Target: Stage III sporulation protein D from Eubacteriales, with the sequence MERWAYEYFRRCEIEERCKQEAEWLLDHPKDGVRKIAGEFCISKSQVHRDLHELKHIDDDLYIQCRNILRRHRRSR

Starting antibody Fv, with its heavy chain (HC) and light chain (LC) each numbered sequentially: VH: QVQLVQSGAEVKKPGASVKVSCKASGYTFDDYQIHWVRQAPGQGLEWMGRIYDQDGYAKYAPRLQDRVTMTRDTSTSTVYMELSSLRSEDTAVYYCARDDDNTLDYWGQGTTVTVSS VL: DVVMTQSPLSLPVTLGQPASISCKSSQSLLSADGRNWLNWFQQRPGQSPRRLIYEGSNRGSGVPDRFSGSGSGTDFTLKISRVEAEDVGVYYCMQLFKSPYTFGQGTRLEIK

Predicted structure:
Amino acid sequence: MERWAYEYFRRCEIEERCKQEAEWLLDHPKDGVRKIAGEFCISKSQVHRDLHELKHIDDDLYIQCRNILRRHRRSR
Amino acid sequence: QVQLVQSGAEVKKPGASVKVSCKASGYTFDDYQIHWVRQAPGQGLEWMGRIYDQDGYAKYAPRLQDRVTMTRDTSTSTVYMELSSLRSEDTAVYYCARDDDNTLDYWGQGTTVTVSS
Amino acid sequence: DVVMTQSPLSLPVTLGQPASISCKSSQSLLSADGRNWLNWFQQRPGQSPRRLIYEGSNRGSGVPDRFSGSGSGTDFTLKISRVEAEDVGVYYCMQLFKSPYTFGQGTRLEIK
């Protein structure tokens, strides 16, 4: 596989995963990072990285997700 | 009490740059955003951009993105907005405002920038 | 860009009477989690803007209960049940849903 083609497919996979996690969180706004990790079969650390990467993919979506998780921290 | 205190008024010539500061106090400067909004004399409000206080990541209005830079200094809890290549139409009052969950809950007092030859 | 349209732009009101300001957005401000990212601000003469309403209908801290916000999606309304002399100023709606964030043109409220 050409290096260009590998990097392209990897980027597409990362972007799609990040968006899917974000959309899931918007549909389940009371769930936290642990629930997302379980739903997508990945680590909590990977969920945190994926949600942070949204800044570079869709900043408006990132803001919505950040605010949901921020509300969880503050409501305790 | 949350307070945003901005630097004093500026008079500049066309082509110069201006850097306005906004010092935050009364809250922990690590989990909020600061927006900059300006208002030309007798006109409405225009959003210029936002910056995260935690990591300094900024997003700018497309109309201004090649002339505006926002930075922050966590040690002083201060945000800066710099506008370059000033024109007379940049004459305005510049406000900083804190974003708390997609609402601008506290505003600075405003900084008048006058651009004249 | 999301265009925010306010009406009326000039609003003379008799003291003690109700006032109503409309704000319409060119696209829905309703997020998937059910929140409307629409704010209302008051700017008294010579002052910084002050938050009145967030998320379309929630009053900010210290805002008198004569101010109320309603609406969803694209159509929003700010109401003042009984206008007082201190309510003179310009009122702006602002969307905080899709960058670049945008304000309505402002509504100037005056006592006639």
């Amino acid at each position: 596989m050409e290096r260009w083609a590998y990097e392209y497919f990897r980027r597409c996979e990362i972007e799609e995963r990040c968006k899917q996690e974000a959309e899931w969180l918007l549909d389940h706004p009371k769930d936290g990072v642990r629930k997302i990790a379980g739903e997508f079969c990945i680590s909590k650390s990977q969920v945190h990285r994926d949600l942070h990467e949204l800044k570079h993919i869709d900043d408006d979506l990132y803001i919505q997700c950040r605010n949901i998780l921020r509300r969880h921290r503050r409501s305790r | 009490q949350v307070q945003l205190v901005q630097s004093g008024a500026e008079v500049k010539k066309p082509g110069a740059s201006v850097k306005v500061s906004c010092k935050a106090s009364g809250y922990t400067f690590d989990d909020y955003q600061i927006h900059w909004v300006r208002q030309a004399p007798g006109q409405g409000l225009e959003w210029m951009g936002r910056i995260y206080d935690q990591d300094g990541y900024a997003k700018y209005a497309p109309r201004l993105q090649d002339r505006v830079t926002m930075t922050r200094d966590t040690s002083t809890s201060t945000v800066y907005m710099e506008l370059s290549s000033l024109r007379s139409e940049d004459t305005a009052v510049y406000y900083c405002a804190r974003d708390d969950d997609n609402t601008l809950d506290y505003w600075g007092q405003g900084t008048t920038v006058t651009v004249s030859s | 860009d999301v265009v925010m349209t306010q009406s009326p732009l000039s609003l003379p009101v008799t003291l003690g009477q109700p006032a109503s300001i409309s704000c319409k957005s060119s696209q829905s401000l309703l997020s998937a989690d059910g929140r409307n990212w629409l704010n209302w601000f008051q700017q008294r003469p010579g002052q910084s803007p002050r938050r009145l309403i967030y998320e379309g209908s929630n009053r900010g801290s210290g805002v008198p209960d004569r101010f109320s916000g309603s609406g969803s999606g694209t159509d929003f309304t700010l109401k003042i049940s009984r206008v007082e002399a201190e309510d003179v100023g310009v009122y702006y709606c602002m969307q905080l849903f899709k960058s670049p964030y945008t304000f309505g043109q402002g509504t100037r409220l005056e006592i006639k």

All structures and effects described here come from computation, not from experiment.

## Step 1: HC 100 and 101

The starting design receives asparagine in place of HC Asp100 and leucine in place of HC Asp101. HC Asp100 forms salt bridges with target Arg70 and Arg74, while HC Asp101 lies against target Asn67 and pairs with Arg71. Given these changes, the variant is expected to surpass the starting design in binding, and it becomes the running best.

The asparagine only grazes target Arg70, and the leucine rests on Asn67 and Arg71. Nonpolar contact with the arginine's long stem may outweigh the lost salt bridges, though neither change is tested alone.

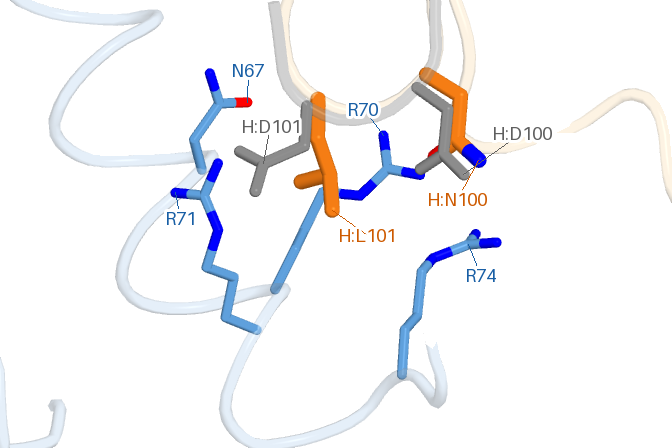
HC Asn100 and Leu101 in place of aspartates, near target Asn67, Arg70, Arg71 and Arg74, with old side chains gray, new ones orange and target residues blue. In every panel, a dashed line is a polar contact in that particular model; the description keeps to bonds found in a majority of the models.

## Step 2: HC 52

Lysine goes in place of HC Tyr52, which touches target Lys55, Tyr62 and Arg66 and hydrogen-bonds to Asp59. The predicted consequence for complex formation is a large loss, so the tyrosine stays.

The variant cannot be placed reliably on the target. Plausibly, a flexible cation is a poor substitute for a ring between two positive side chains.

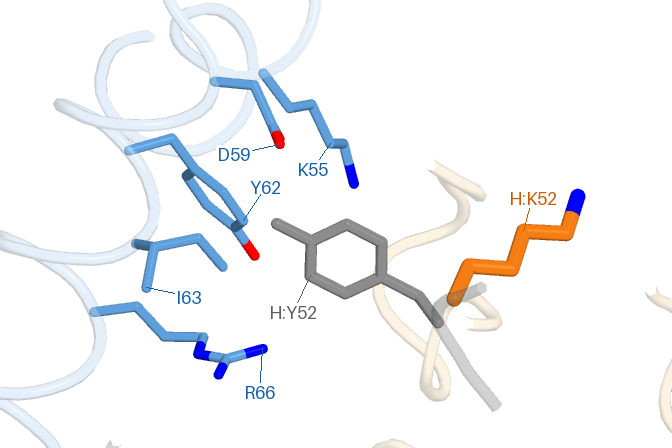
Lysine in place of HC Tyr52, with target Lys55, Asp59, Tyr62, Ile63 and Arg66.

## Step 3: LC 37

This step puts aspartate in place of LC Trp37, which leans on target Arg71. The variant's modelled grip is about as tight as before, and the running best is unchanged.

The aspartate finds no lasting contact. Meanwhile LC Asp33 leaves target Pro29 and gains a salt bridge with Arg71, which may offset the missing ring.

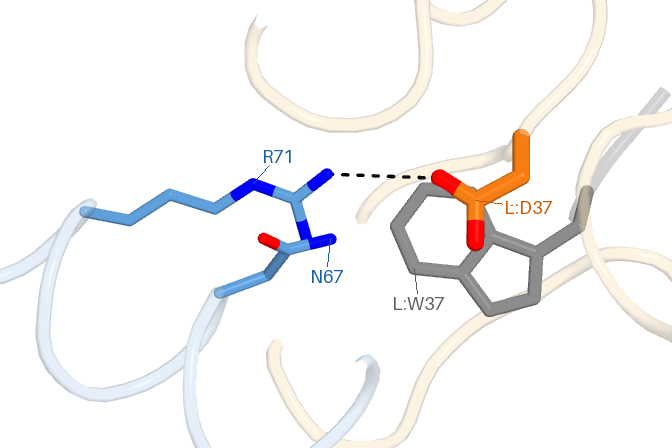
Aspartate in place of LC Trp37, with target Asn67 and Arg71.

## Step 4: HC 52, LC 33 and 101

The changes are glutamine in place of HC Tyr52, leucine in place of LC Asp33 and lysine in place of LC Tyr101. HC Tyr52 contacts target Lys55, Asp59, Tyr62 and Arg66; LC Asp33 touches target Pro29 and Ile68; LC Tyr101 hydrogen-bonds to target Asp60. Introduced together, they are predicted to impair binding and are dropped.

The antibody docks differently, with the glutamine on target Ile63, the leucine against Gln20, Glu23 and Trp24, and the lysine paired with Asp60. This rearrangement obscures the effect of each change.

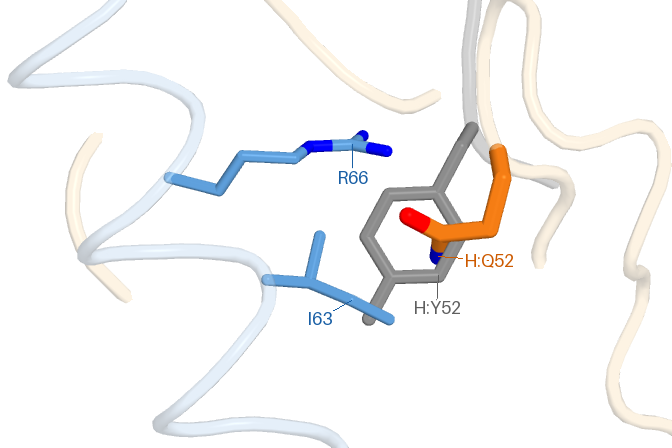
Glutamine in place of HC Tyr52, with target Ile63 and Arg66 and the old binder overlaid on the new pose.

## Step 5: LC 35

Tyrosine goes in place of LC Arg35, which lies against target Arg71 with the two positive charges close together. Predicted binding improves greatly, and this variant becomes the running best.

The tyrosine keeps the contact with target Arg71. LC Trp37 now settles against target Ile63, Gln64 and Asn67, although LC Ser99 loses a side-chain hydrogen bond to target Asp60. Relief of charge repulsion and better neighboring packing are the likely reasons.

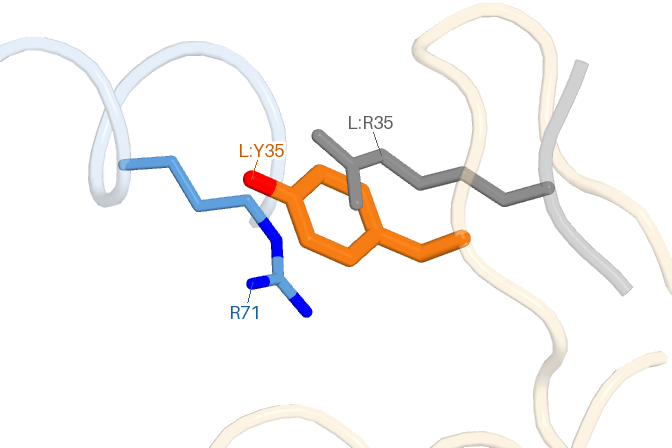
Tyrosine in place of LC Arg35, with target Arg71.

## Step 6: LC 98 and 99

This variant has tyrosine in place of LC Lys98 and arginine in place of LC Ser99. Both old residues engage target Asp60, the lysine by a salt bridge and the serine by a backbone hydrogen bond. The pair weakens computed binding and is not kept.

The tyrosine hardly reaches target Asp60. The arginine pairs with target Asp59 and Asp60, but HC Arg50 loses its own bridge to Asp59, so the new charge pairs may merely displace existing ones.

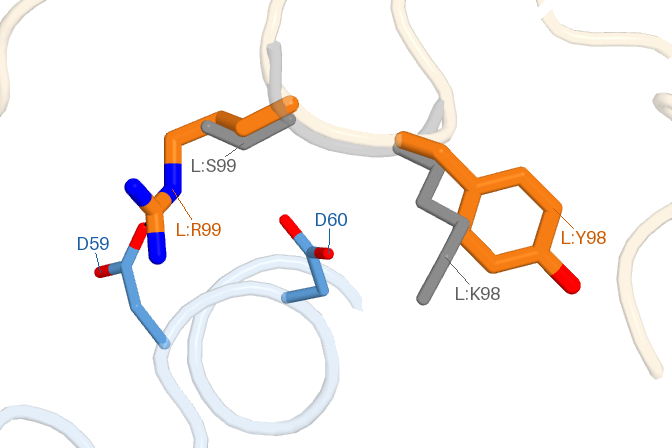
Tyrosine and arginine in place of LC Lys98 and Ser99, with target Asp59 and Asp60.

## Step 7: HC 57 and LC 98

Arginine goes in place of HC Tyr57, and proline in place of LC Lys98. The tyrosine rests on target Lys55 and His56 and hydrogen-bonds to the Lys55 backbone; the lysine pairs with target Asp60. Given both changes, the variant is expected to fall short of the running best and is set aside.

The arginine preserves the tyrosine's contacts and adds a hydrogen bond to target His56, but the proline only brushes Asp60. Losing that salt bridge, and the one from HC Arg50 to target Asp59, may outweigh the contacts gained.

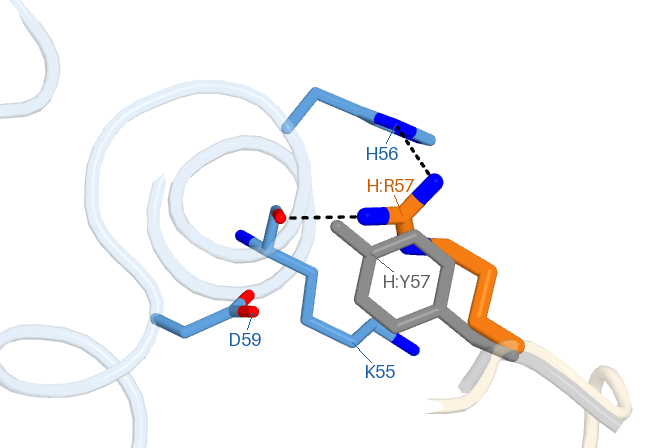
Arginine in place of HC Tyr57, with target Lys55, His56 and Asp59.

## Step 8: HC 101 and LC 98

The changes are serine in place of HC Leu101, which in the running best touches target Asn67, Arg70, Arg71 and Arg74, and glutamine in place of LC Lys98, the partner of target Asp60. The computed result is a large loss in binding, and neither is kept.

The serine offers only a hydrogen bond to target Arg70, and the glutamine scarcely meets Asp60. The lost leucine packing and the lost salt bridge could both contribute.

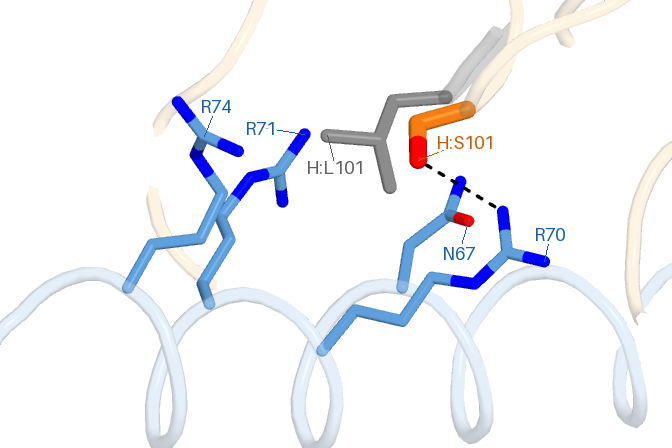
Serine in place of HC Leu101, with target Asn67, Arg70, Arg71 and Arg74.

## Step 9: HC 31 and LC 97

This step puts asparagine in place of HC Asp31 and leucine in place of LC Phe97. The aspartate holds target Arg70 by a salt bridge and a backbone hydrogen bond, and the phenylalanine lies on target Gln64. The predicted grip is far looser than before, so the running best stands.

The asparagine retains only the backbone bond, and the leucine makes marginal contact with target Asp60 and Gln64. Removing a charge pair and a broad ring together probably explains the drop.

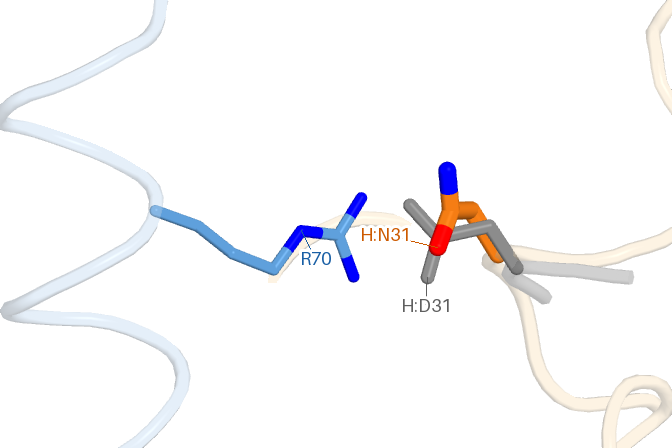
Asparagine in place of HC Asp31, with target Arg70.

## Step 10: HC 50, 57 and 101

Lysine goes in place of HC Arg50, phenylalanine in place of HC Tyr57 and valine in place of HC Leu101. On the target, the arginine pairs with Asp59, the tyrosine contacts Lys55 and His56, and the leucine spans Asn67, Arg70, Arg71 and Arg74. In this binder, the changes are predicted to impair binding severely and are dropped.

The lysine keeps the salt bridge, the phenylalanine packs without the hydrogen bond, and the valine reaches only target Asn67. LC Trp37 also loses target Ile63 and Gln64. The costs of conservative changes seem to add up.

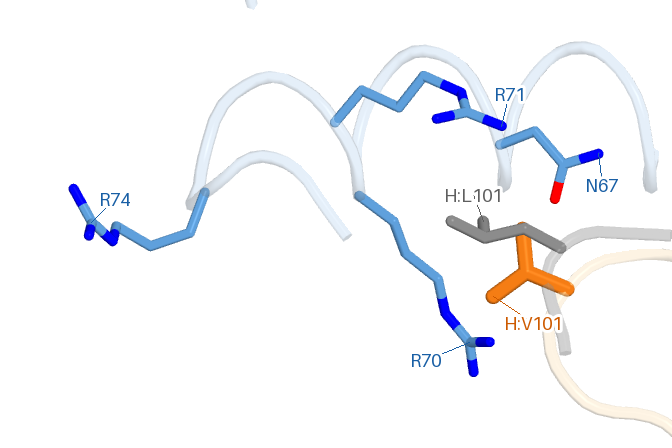
Valine in place of HC Leu101, with target Asn67, Arg70, Arg71 and Arg74.

## Step 11: LC 99

The change is asparagine in place of LC Ser99, whose backbone hydrogen-bonds to target Asp60. Modelled binding roughly holds, and the running best keeps its serine.

The asparagine makes the same bond, probably because a backbone contact depends little on the side chain.

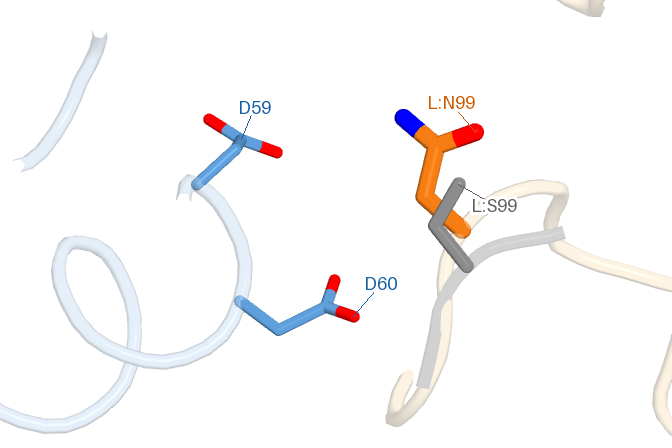
Asparagine in place of LC Ser99, with target Asp59 and Asp60.

## Step 12: LC 33 and 35

This variant has glutamate in place of LC Asp33, which touches target Pro29 and Ile68, and phenylalanine in place of LC Tyr35, which rests on target Arg71. The pair greatly weakens predicted binding and is not kept.

The glutamate keeps target Ile68, loses Pro29 and pairs with Arg71, while the phenylalanine packs as the tyrosine does. The lost proline contact or hydroxyl may matter, but the contacts do not explain so large a drop.

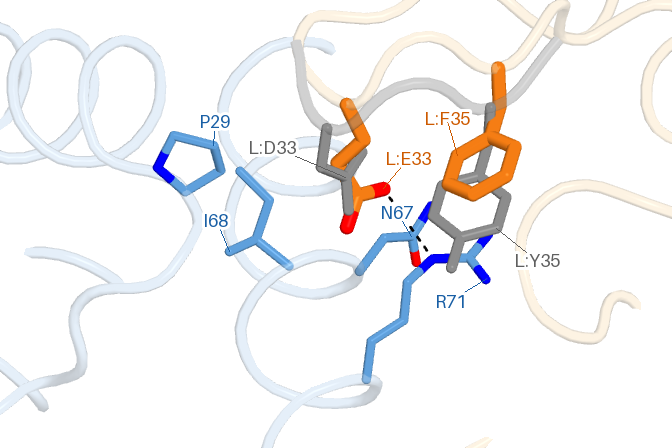
Glutamate and phenylalanine in place of LC Asp33 and Tyr35, with target Pro29, Asn67, Ile68 and Arg71.

## Step 13: HC 31 and 59, LC 101

Glycine goes in place of HC Asp31, aspartate in place of HC Lys59 and leucine in place of LC Tyr101. HC Asp31 pairs with target Arg70, the lysine grazes target Asp59, and the tyrosine grazes target Asp60 and Ile63. The variant is expected to fall far short of the running best and is set aside.

The antibody shifts on the target. The glycine keeps only a backbone bond to target Arg70, the leucine has no stable partner, and the new aspartate sits near target Asp59. The lost salt bridge and added repulsion are plausible causes.

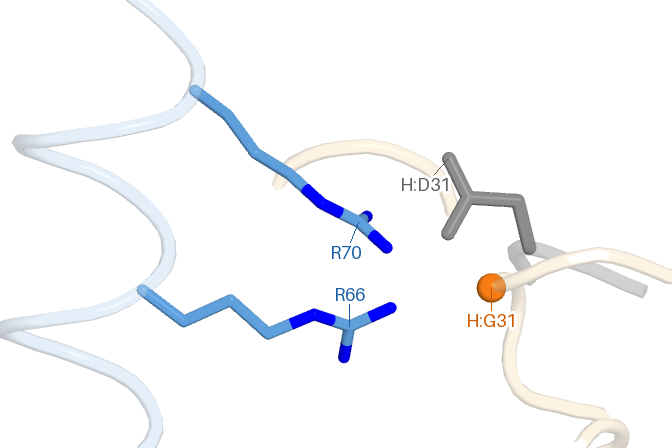
Glycine in place of HC Asp31, with target Arg66 and Arg70.

## Step 14: HC 102 and LC 101

The changes are leucine in place of HC Asn102, which hydrogen-bonds to target Asn67, and phenylalanine in place of LC Tyr101, which lightly touches target Asp60 and Ile63. The predicted effect on complex formation is a large loss, and neither is kept.

No dependable model of the complex emerges. Leucine cannot make the amide's hydrogen bond, which may matter, but the missing tyrosine hydroxyl could also contribute.

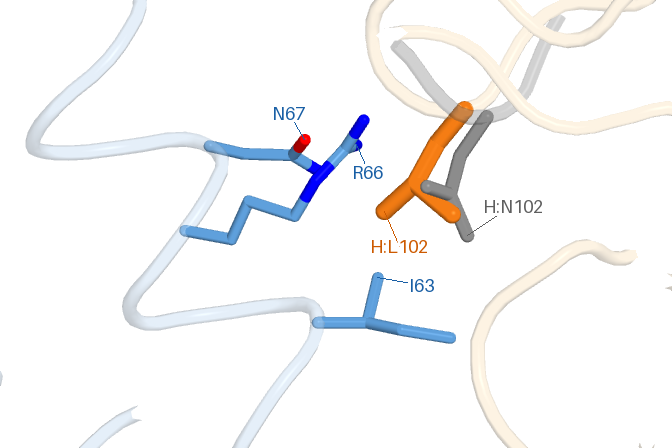
Leucine in place of HC Asn102, with target Ile63, Arg66 and Asn67.

## Step 15: LC 33

This step puts glycine in place of LC Asp33, which sits against target Pro29 and Ile68. The computed grip is much looser than before, so the aspartate stays.

The glycine only skims target Leu26 and Pro29, and LC Trp37 loses target Ile63 and Gln64. The aspartate likely both fills space and helps hold its loop in shape.

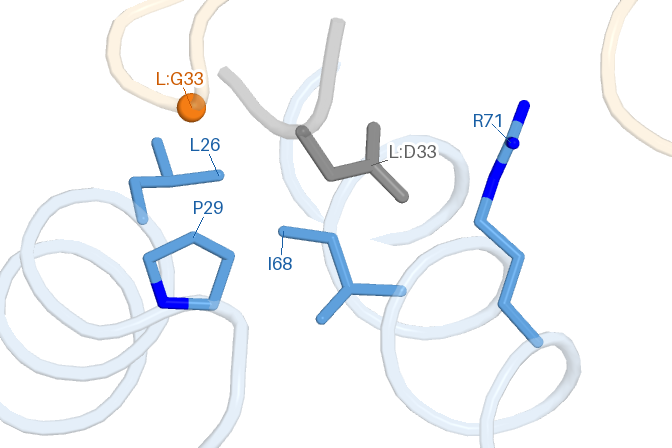
Glycine in place of LC Asp33, with target Leu26, Pro29, Ile68 and Arg71.

## Step 16: HC 33, 54 and 100

Aspartate goes in place of each of HC Gln33, Gln54 and Asn100. The first just brushes target Ile63 and Arg66, and the others have no consistent contact. Introduced together, the changes are predicted to improve binding, and the variant becomes the running best.

HC Asp33 pairs with target Arg66, HC Asp54 pairs with target Lys55 and hydrogen-bonds to His52, and the restored HC Asp100 pairs with target Arg74. HC Lys59 takes over the bridge to target Asp59 from HC Arg50, which now lies near the like-charged target Arg66. Better charge matching overall is the likely reason, though no single aspartate can be credited.

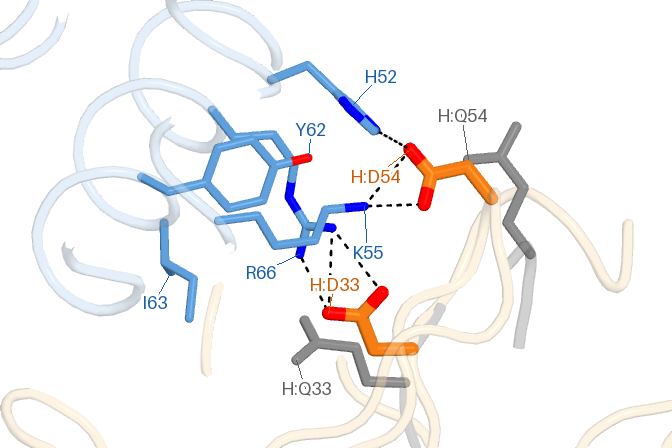
Aspartates in place of HC Gln33 and Gln54, with target His52, Lys55, Tyr62, Ile63 and Arg66.

## What the predictions favor

The best design overall comes from step 16 and is predicted to bind far better than the start. It carries aspartates in place of HC Gln33 and Gln54, leucine in place of HC Asp101 and tyrosine in place of LC Arg35.

Its sequence: VH: QVQLVQSGAEVKKPGASVKVSCKASGYTFDDYDIHWVRQAPGQGLEWMGRIYDDDGYAKYAPRLQDRVTMTRDTSTSTVYMELSSLRSEDTAVYYCARDDLNTLDYWGQGTTVTVSS VL: DVVMTQSPLSLPVTLGQPASISCKSSQSLLSADGYNWLNWFQQRPGQSPRRLIYEGSNRGSGVPDRFSGSGSGTDFTLKISRVEAEDVGVYYCMQLFKSPYTFGQGTRLEIK

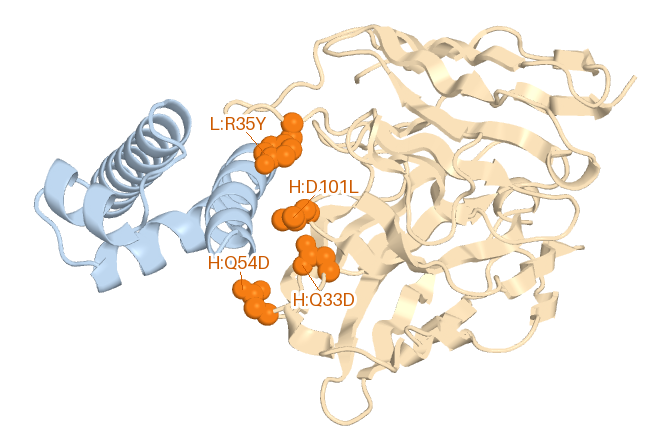
The whole final complex, with the target pale blue, the binder pale orange and side chains that differ from the start shown as orange spheres.

The predictions favor acidic side chains facing most of the positive charges on this largely helical site. Aspartates at HC 33, 53, 54, 55 and 100 meet target Lys55, Arg66, Arg70 and Arg74. Target Arg71 pairs with LC Glu55 but also appears to suit bulky, uncharged neighbors, here HC Leu101 and LC Tyr35. Near target Asp59 and Asp60, the favored designs keep lysines at HC 59 and LC 98, although the latter's salt bridge is absent from the final model.

Rings supply much of the packing: HC Tyr52 and Tyr57 around target Lys55, and LC Trp37 and Phe97 around target Gln64. HC Asn102 provides a polar partner for target Asn67. Single changes give the clearest support to HC Tyr52, LC Asp33 and LC Tyr35; the other preferences rest on combined changes or modelled contacts. LC 99 tolerates asparagine, and LC 37 tolerates aspartate, though that is tested only before LC Tyr35 is present.

The predictions argue against a positive charge at LC 35 or HC 52 and against glycine at LC 33. Less directly, they disfavor a smaller side chain at HC 101, a nonpolar one at HC 102, an acid facing target Asp59, and new salt bridges that cost the packing or charge pairs already in place without making up for them.